# Designing a minibinder for a DUF1579 protein

The binder covers a stretch of strands and flanking loops on a DUF1579 domain-containing protein from Actinomycetota, a surface where aromatic and aliphatic side chains mix with charged ones. The binder has 69 residues, with a long loop after its first helix and two more helices beyond.

Target sequence: METSERNAALEPLIGEWRMEMLFPEGVELPDVDARVTFEWRGDRAFVLERWTVPLPEAPDGLAVIRWDEGRGTFLQHYFDERGVARVYELSLEDGVWRMERTTPDFSDFNFSQRFTGTFSDDGSRIDCTFEIAHDHETWEKDFDAVYTRVS

Starting binder: QKKYKRFSFFFLPQAAEDEDLRKFIREAYRALKEADDSDDDPDEFLEAFREAISSITKYQDDIRARKKQ

Folding the sequences together gives this model.
């Protein structure tokens, strides 16, 4: 089976999204125009993820999503301008997008990370939960987000 | 003001375990972004990505080998 056929599972992500961050009570942020794009590259060989978050604390970065034959799963390779590189296992099945970073990778492994994004029926909205485990065992919410398709 | 401490997925400060490794990764990111911004051959971006992963991995392996000696 060719990699491009396996990559068809990523099709729901392709396009441009507006990201709204949803924080617990008492946390307020400026209304910013945060955007995320997912694009096929190399004739559907991989997905390039880019974002723009116009907050001073948000590092510029990008990610590469590809199928990893050795692990039998997708990997999201995250890189940013701080010199952080992280590797997340990624799946998208039955409208549920998941990412996990639970093993050491290219940067300090002082916590584990987990993400779940649930697509709406028409694929135009993703309800997301970001979680962190500082002791690698006890999960707590980091923040929620909503992705709304722009195109 | 601790309003951003909960944005750990992308925003957590990275303690530098190895400043040279961090610089190496930062240079890899810049090369990837340059390849992407140029709107050049998609194979060129993929080659830059593979080189970045290989170089970072080799650097880590070299460090680990020295610690064993």
């Amino acid at each position: 089976m060719e990699t491009s056929e396996r990559n068809a599972a990523l099709e729901p992500l392709i396009g441009e999204w507006r990201m709204e961050m949803l924080f617990p009570e008492g946390v307020e942020l400026p209304d910013v125009d945060a955007r995320v794009t997912f694009e096929w590259r190399g004739d559907r060989a991989f997905v390039l993820e880019r974002w723009t978050v116009p907050l001073p604390e948000a590092p510029d970065g990008l990610a590469v999503i590809r199928w990893d034959e050795g692990r039998g799963t997708f990997l999201q390779h995250y890189f940013d301008e701080r010199g952080v590189a992280r590797v997340y296992e990624l799946s998208l099945e039955d409208g549920v997008w998941r990412m996990e970073r639970t093993t050491p990778d290219f940067s300090d492994f002082n916590f584990s990370q987990r993400f779940t994004g649930t697509f709406s029926d028409d694929g135009s909205r993703i309800d997301c939960t970001f979680e962190i485990a500082h002791d690698h065992e006890t999960w707590e919410k980091d923040f929620d987000a909503v992705y709304t398709r722009v195109s | 003001q601790k309003k951003y401490k909960r944005f750990s997925f992308f925003f957590l400060p990275q303690a530098a375990e190895d400043e040279d490794l961090r610089k190496f990764i930062r240079e890899a990111y810049r090369a990837l972004k340059e390849a992407d911004d140029s709107d050049d051959d998609p194979d060129e971006f993929l080659e830059a990505f593979r080189e970045a992963i290989s170089s970072i991995t080799k650097y880590q392996d070299d460090i680990r080998a020295r610690k064993k000696q």

Every structure and outcome here is a model's computed view of the interface, and none comes from an experiment. Each variant is built on the best design so far and compared with it. Swapped positions always belong to the binder; other numbered residues are the target's unless marked as the binder's.

## The helices and the long loop

The first variant combines K to P at position 3, F to L at position 49 and I to K at position 63. The calculation favors it, and all three swaps carry forward. In helix 3, leucine keeps phenylalanine's contacts with the target's V64, H77 and F79 but no longer reaches R66, so a smaller hydrophobic group may fit better. Positions 3 and 63 hardly engage the target, though neither can be ruled out as a contributor.

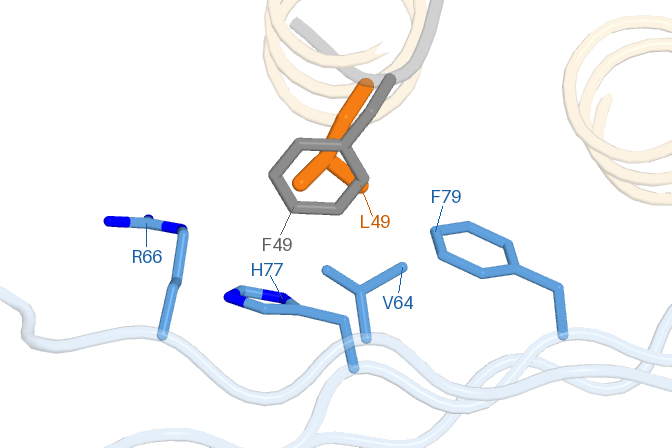
F to L at position 49 near V64, R66, H77 and F79, with the old side chain gray, the new one orange and target residues blue. Each close-up shows one of several predicted models, with close polar atoms joined by dashes; only those that persist from model to model count as bonds in the text.

Swapping L to E at position 12, Y to N at position 29 and I to Q at position 56 is expected to hurt badly. The model cannot place this binder reliably. The old side chains met F111 and Q113, the strand around F79, and F106, respectively; making all three polar probably removes too much hydrophobic surface.

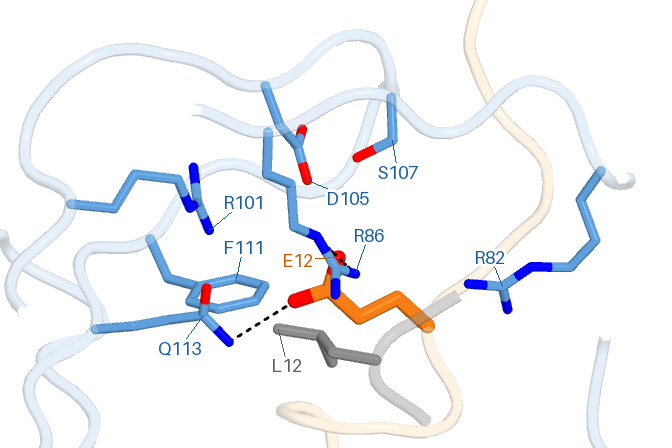
L to E at position 12, with target R82, R86, F111 and Q113.

Next come F to V at position 11, K to W at position 33 and Q to K at position 60, together disfavored by the calculation. In the loop, valine trades M21 and A58 for F143 and a backbone hydrogen bond to R82. Tryptophan replaces a likely repulsion from R50 with packing, while lysine gives up contact with F106. Gains and losses are too mixed to single out a cause.

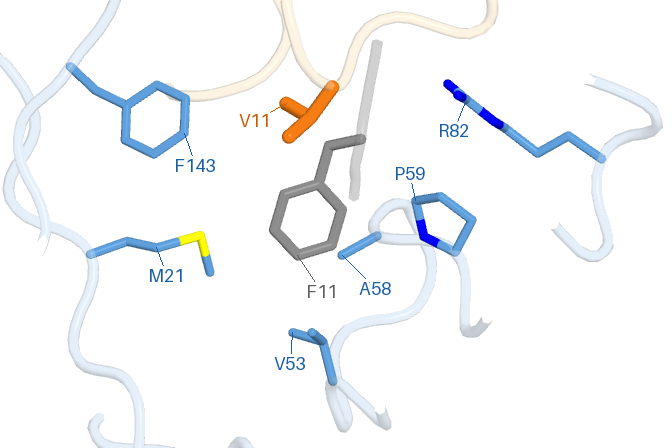
F to V at position 11, with target M21, A58, R82 and F143.

The calculation strongly disfavors S to Y at position 8, L to I at position 32 and Q to E at position 60. Tyrosine reaches F23, and isoleucine retains L62 and F79. Glutamate loses a hydrogen bond to the backbone of D105 and brings negative charge toward an acidic loop, a plausible penalty.

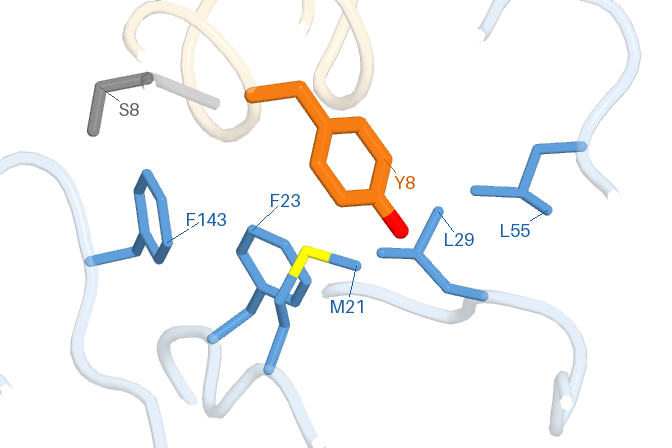
S to Y at position 8 near target F23 and F143, with the old binder laid onto the new pose.

R to H at position 22, paired with I to V at position 53, is expected to hurt. Histidine gains a hydrogen bond to the backbone of G83, but the shorter valine only grazes H77, which isoleucine rested against. That looser fit may contribute.

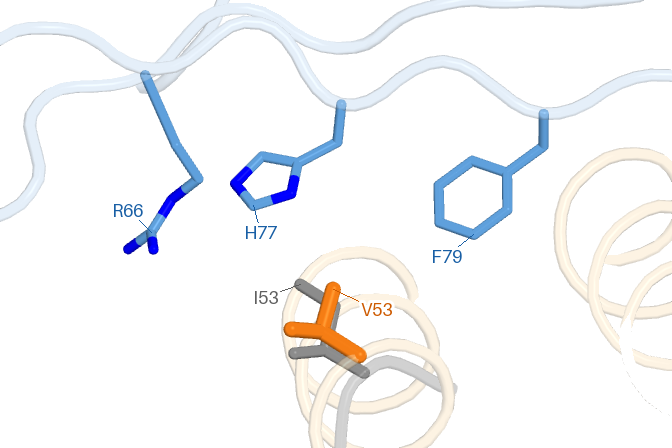
I to V at position 53, with target R66, H77 and F79.

A variant with F to Y at position 10, A to L at position 16 and I to T at position 53 is heavily disfavored. The ring at position 10 moves from M19, V36 and W51 to F130 and F143, suggesting a rearranged loop. Leucine reaches S107, while threonine weakens the H77 contact. The binder's D37 also loses its salt bridge to R50.

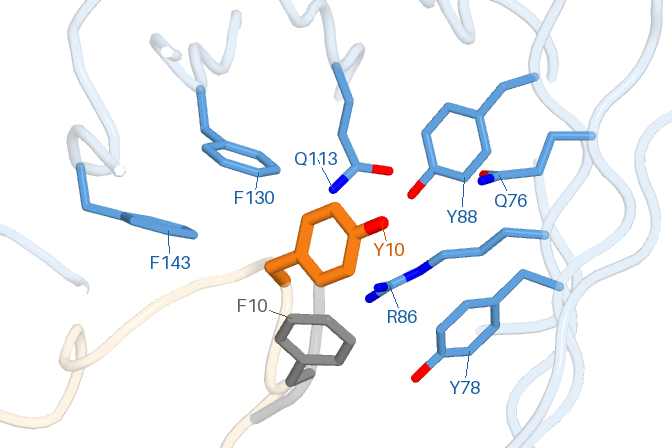
F to Y at position 10 near target Y88, F130 and F143, with the old binder laid onto the new pose.

Changing A to P at position 15 and I to L at position 56 is expected to help, and this becomes the best design so far. Proline lies against R82 and V84, which alanine only brushed, and may stiffen the loop. Leucine keeps the F106 contact. Elsewhere, the binder's F10 gains F115 and its K63 forms a salt bridge with D108.

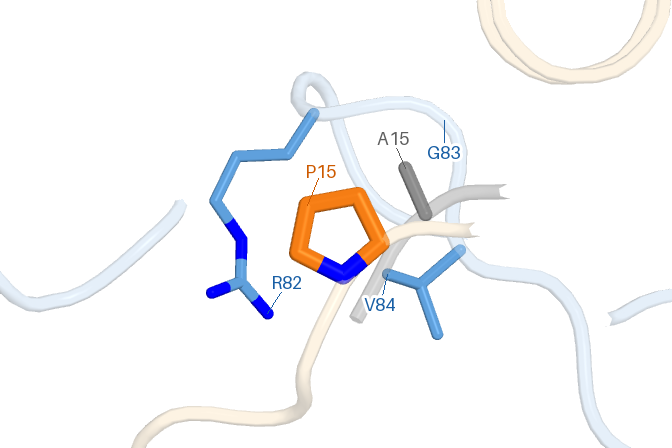
A to P at position 15, with target R82, G83 and V84.

## Around the target's F23, F46 and I132

With R to K at position 6, F to V at position 9 and P to Q at position 15, the calculation sees no real difference, so the swaps are not kept. Lysine mostly withdraws from F23. Valine loses H134 but holds I132 and picks up F111, while glutamine retains R82 and V84 and hydrogen-bonds to the R82 backbone. These exchanges may balance out.

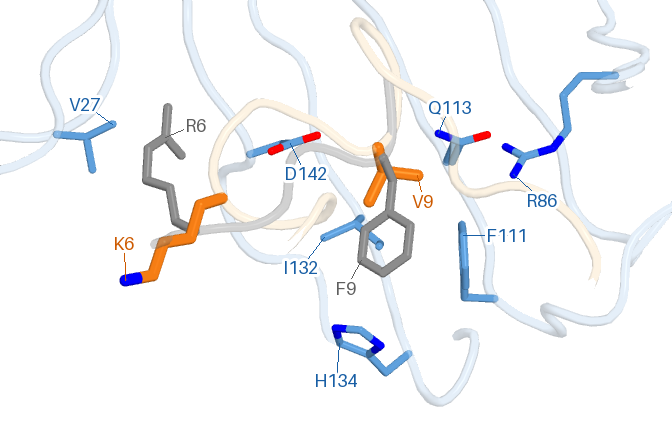
F to V at position 9 and R to K at position 6, with target V27, F111, I132 and H134.

Q to Y at position 14 with F to L at position 45 is expected to hurt considerably. Tyrosine meets F109 just as glutamine did. In helix 3, leucine still touches F46 but falls short of V64, suggesting that the larger ring is needed to span them. The binder's Y29 also loses D60.

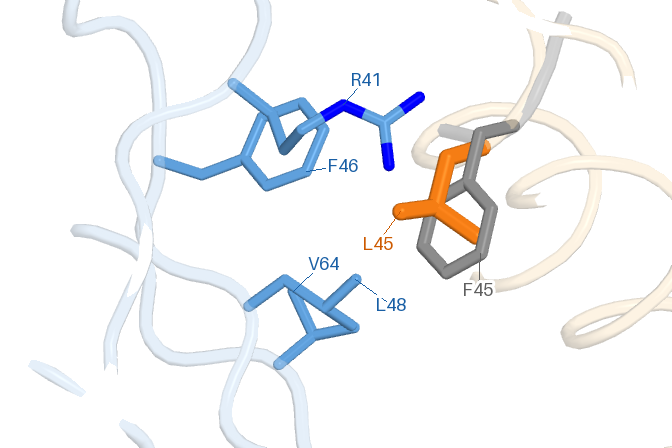
F to L at position 45, with target F46, L48 and V64.

The pair R to F at position 6 and L to F at position 49 is disfavored. Position 6 stays against F23, and the restored ring at 49 reaches R66 again, yet the binder's F10 loses F115 and its D37 loses R50. This agrees with a preference for leucine at 49 without isolating it.

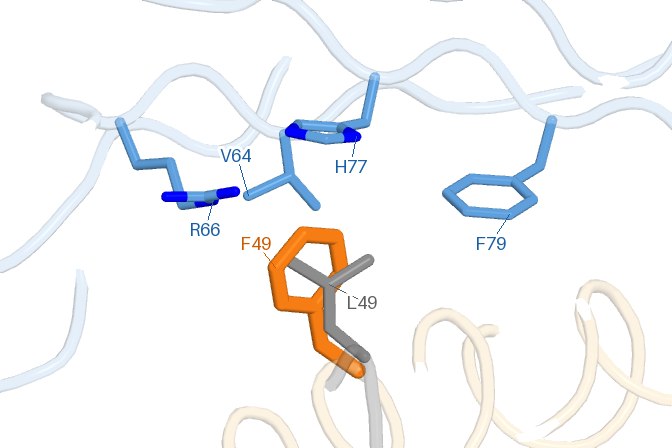
L to F at position 49, with target V64, R66, H77 and F79.

For F to Y at position 9, Q to R at position 14 and D to F at position 36, the calculation is strongly unfavorable. Tyrosine keeps I132 and H134 but loses a backbone hydrogen bond to Q113, and arginine stays on F109. In helix 2, phenylalanine lies against R41 and R50 but cannot replace aspartate's salt bridges to them, a likely cost.

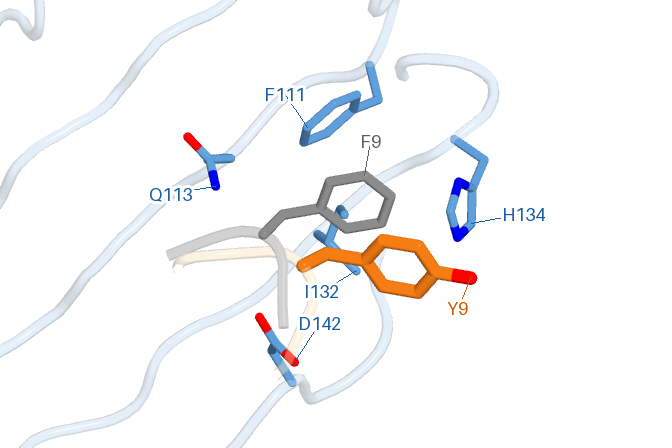
F to Y at position 9, with target Q113, I132, H134 and D142.

R to H at position 6 and Q to R at position 60 are expected neither to help nor to hurt, and are left behind. Histidine preserves the F23 contact, and arginine keeps both F106 and the hydrogen bond to the D105 backbone, which fits the unchanged outlook.

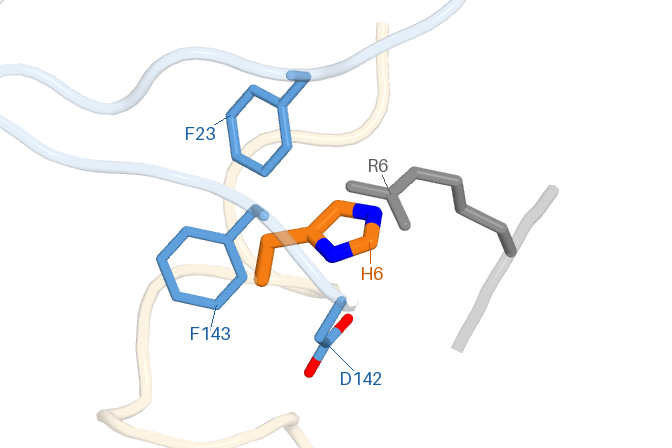
R to H at position 6 near target F23, with the old binder laid onto the new pose.

The calculation disfavors R to Q at position 6, Q to M at position 14 and L to M at position 32. The methionines add contacts, with R82 and V84 from position 14 and L62 from position 32. However, position 6 leaves F23, and the binder's F10 slips off F115 and F130, losses that may outweigh the additions.

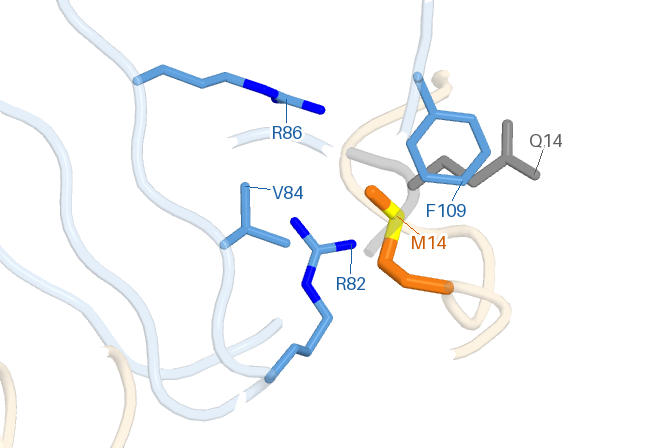
Q to M at position 14, with target R82, V84, R86 and F109.

A large setback is expected from L to Y at position 21, P to M at position 42 and F to L at position 45. No dependable binding arrangement emerges. The original residues touched F106, G42, and the F46 and V64 pair, respectively, but without a reliable structure the damage cannot be traced.

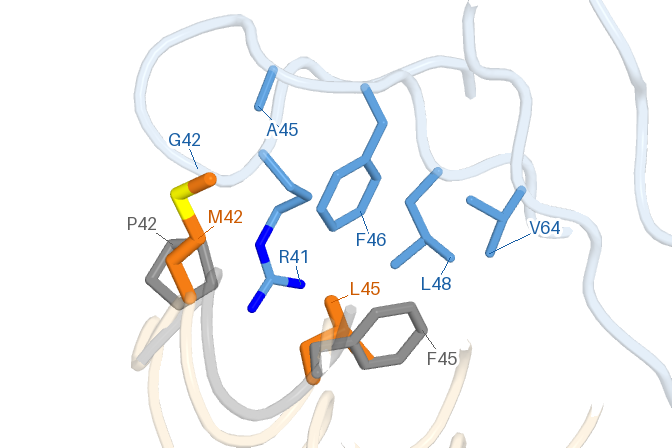
F to L at position 45 and P to M at position 42, with target G42, F46 and V64.

D to E at position 36, alongside F to L at position 45, is expected to hurt. The longer glutamate keeps the salt bridge to R50 but loses the one to R41. Leucine again misses V64. Every variant with this leucine fares worse, which implicates it, although it never appears alone.

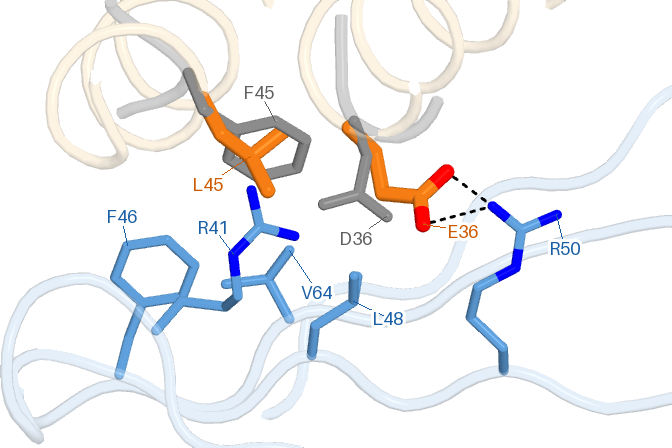
D to E at position 36 and F to L at position 45, with target R41, F46, R50 and V64.

## Helix 1, the loop and the target's F106

Y to F at position 4, A to S at position 16 and Q to M at position 60 are favored by the calculation, and all carry forward. Without its hydroxyl, the ring at position 4 leaves E57 for the hydrophobic L29. Serine trades contact with S107 for a hydrogen bond to D108. Methionine stays on F106 without bonding to the D105 backbone, so that bond appears dispensable. The binder's D36 loses its R50 salt bridge, and the credit cannot be divided among the swaps.

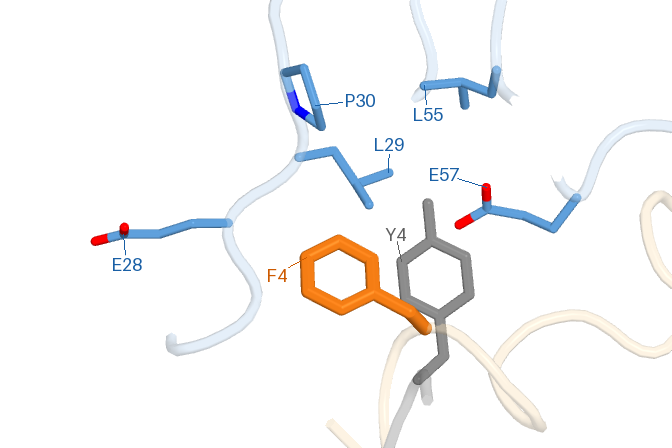
Y to F at position 4, with target L29, P30 and E57.

Trimming L to G at position 12 and P to A at position 42 is disfavored. Glycine gives up E57 and makes a backbone hydrogen bond to R82, while alanine touches F46 instead of G42. The binder's S8 loses F23 and F143, and its F9 loses F111, perhaps because the loop is more flexible.

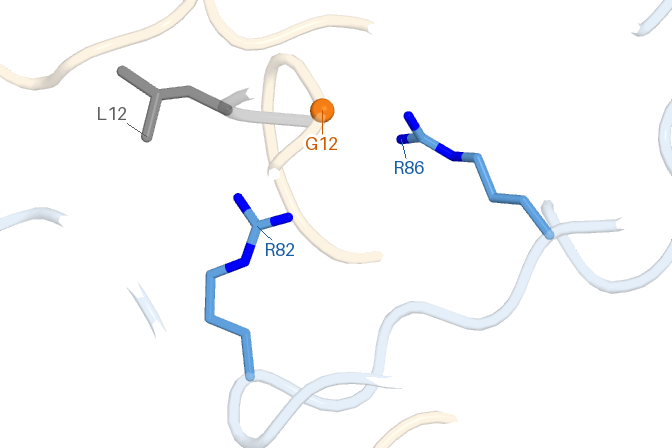
L to G at position 12 near target R82 and R86, with the old binder laid onto the new pose.

F to Y at position 7, F to G at position 11 and I to V at position 53 leave the calculation essentially unmoved and are not adopted. Tyrosine keeps F23 and trades V27 for D142 and F143. Glycine sheds M21 and F143 but bonds to R82 through its backbone, and valine loosens from H77 and F106. The binder's S8 and F9 suffer the same losses as in the previous variant, so neither those losses nor valine at 53 necessarily brings a net penalty.

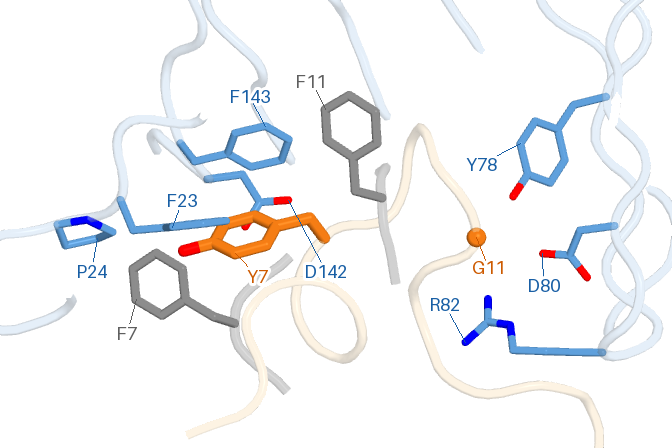
F to Y at position 7 and F to G at position 11 near target F23, R82, D142 and F143, with the old binder laid onto the new pose.

## The whole interface

The best design overall carries P3, F4, P15, S16, L49, L56, M60 and K63. The calculation favors it by a wide margin over the start and models its interface with confidence.

Final binder: QKPFKRFSFFFLPQPSEDEDLRKFIREAYRALKEADDSDDDPDEFLEALREAISSLTKYMDDKRARKKQ

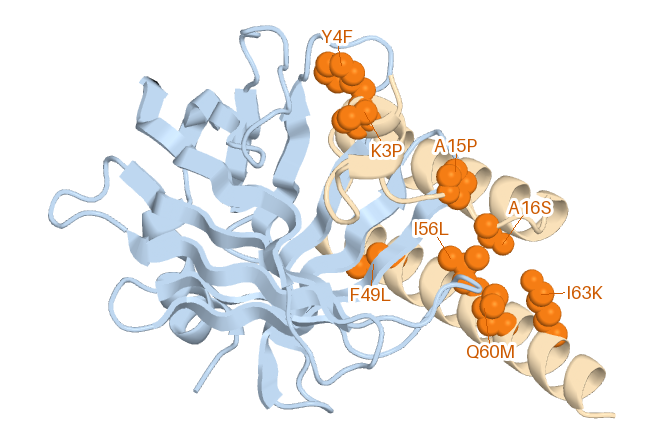
The final complex, with the target pale blue, the binder pale orange and side chains that differ from the start as orange spheres.

The predictions favor hydrophobic coverage across this target, although grouped swaps leave each preference an inference. In the binder's loop, F10 sits among Y88, F115, F130 and F143, while the backbone at positions 9 and 10 bonds to D142. Position 9 seems to accept a smaller hydrophobic residue, and position 11 can do without its ring. Along the helices, the favored pattern is phenylalanine at 4 against L29, tyrosine at 29 beside F79, phenylalanine at 45 spanning F46 and V64, and leucine at 49. Flexible hydrophobic side chains at 56 and 60 suit F106.

Polar partners complete the pattern: aspartate at 36 for R41, and serine at 16 and lysine at 63 for D108. The predictions argue against shrinking position 45, removing the charge at 36, placing an acid at 60, or making several hydrophobic contact positions polar at once.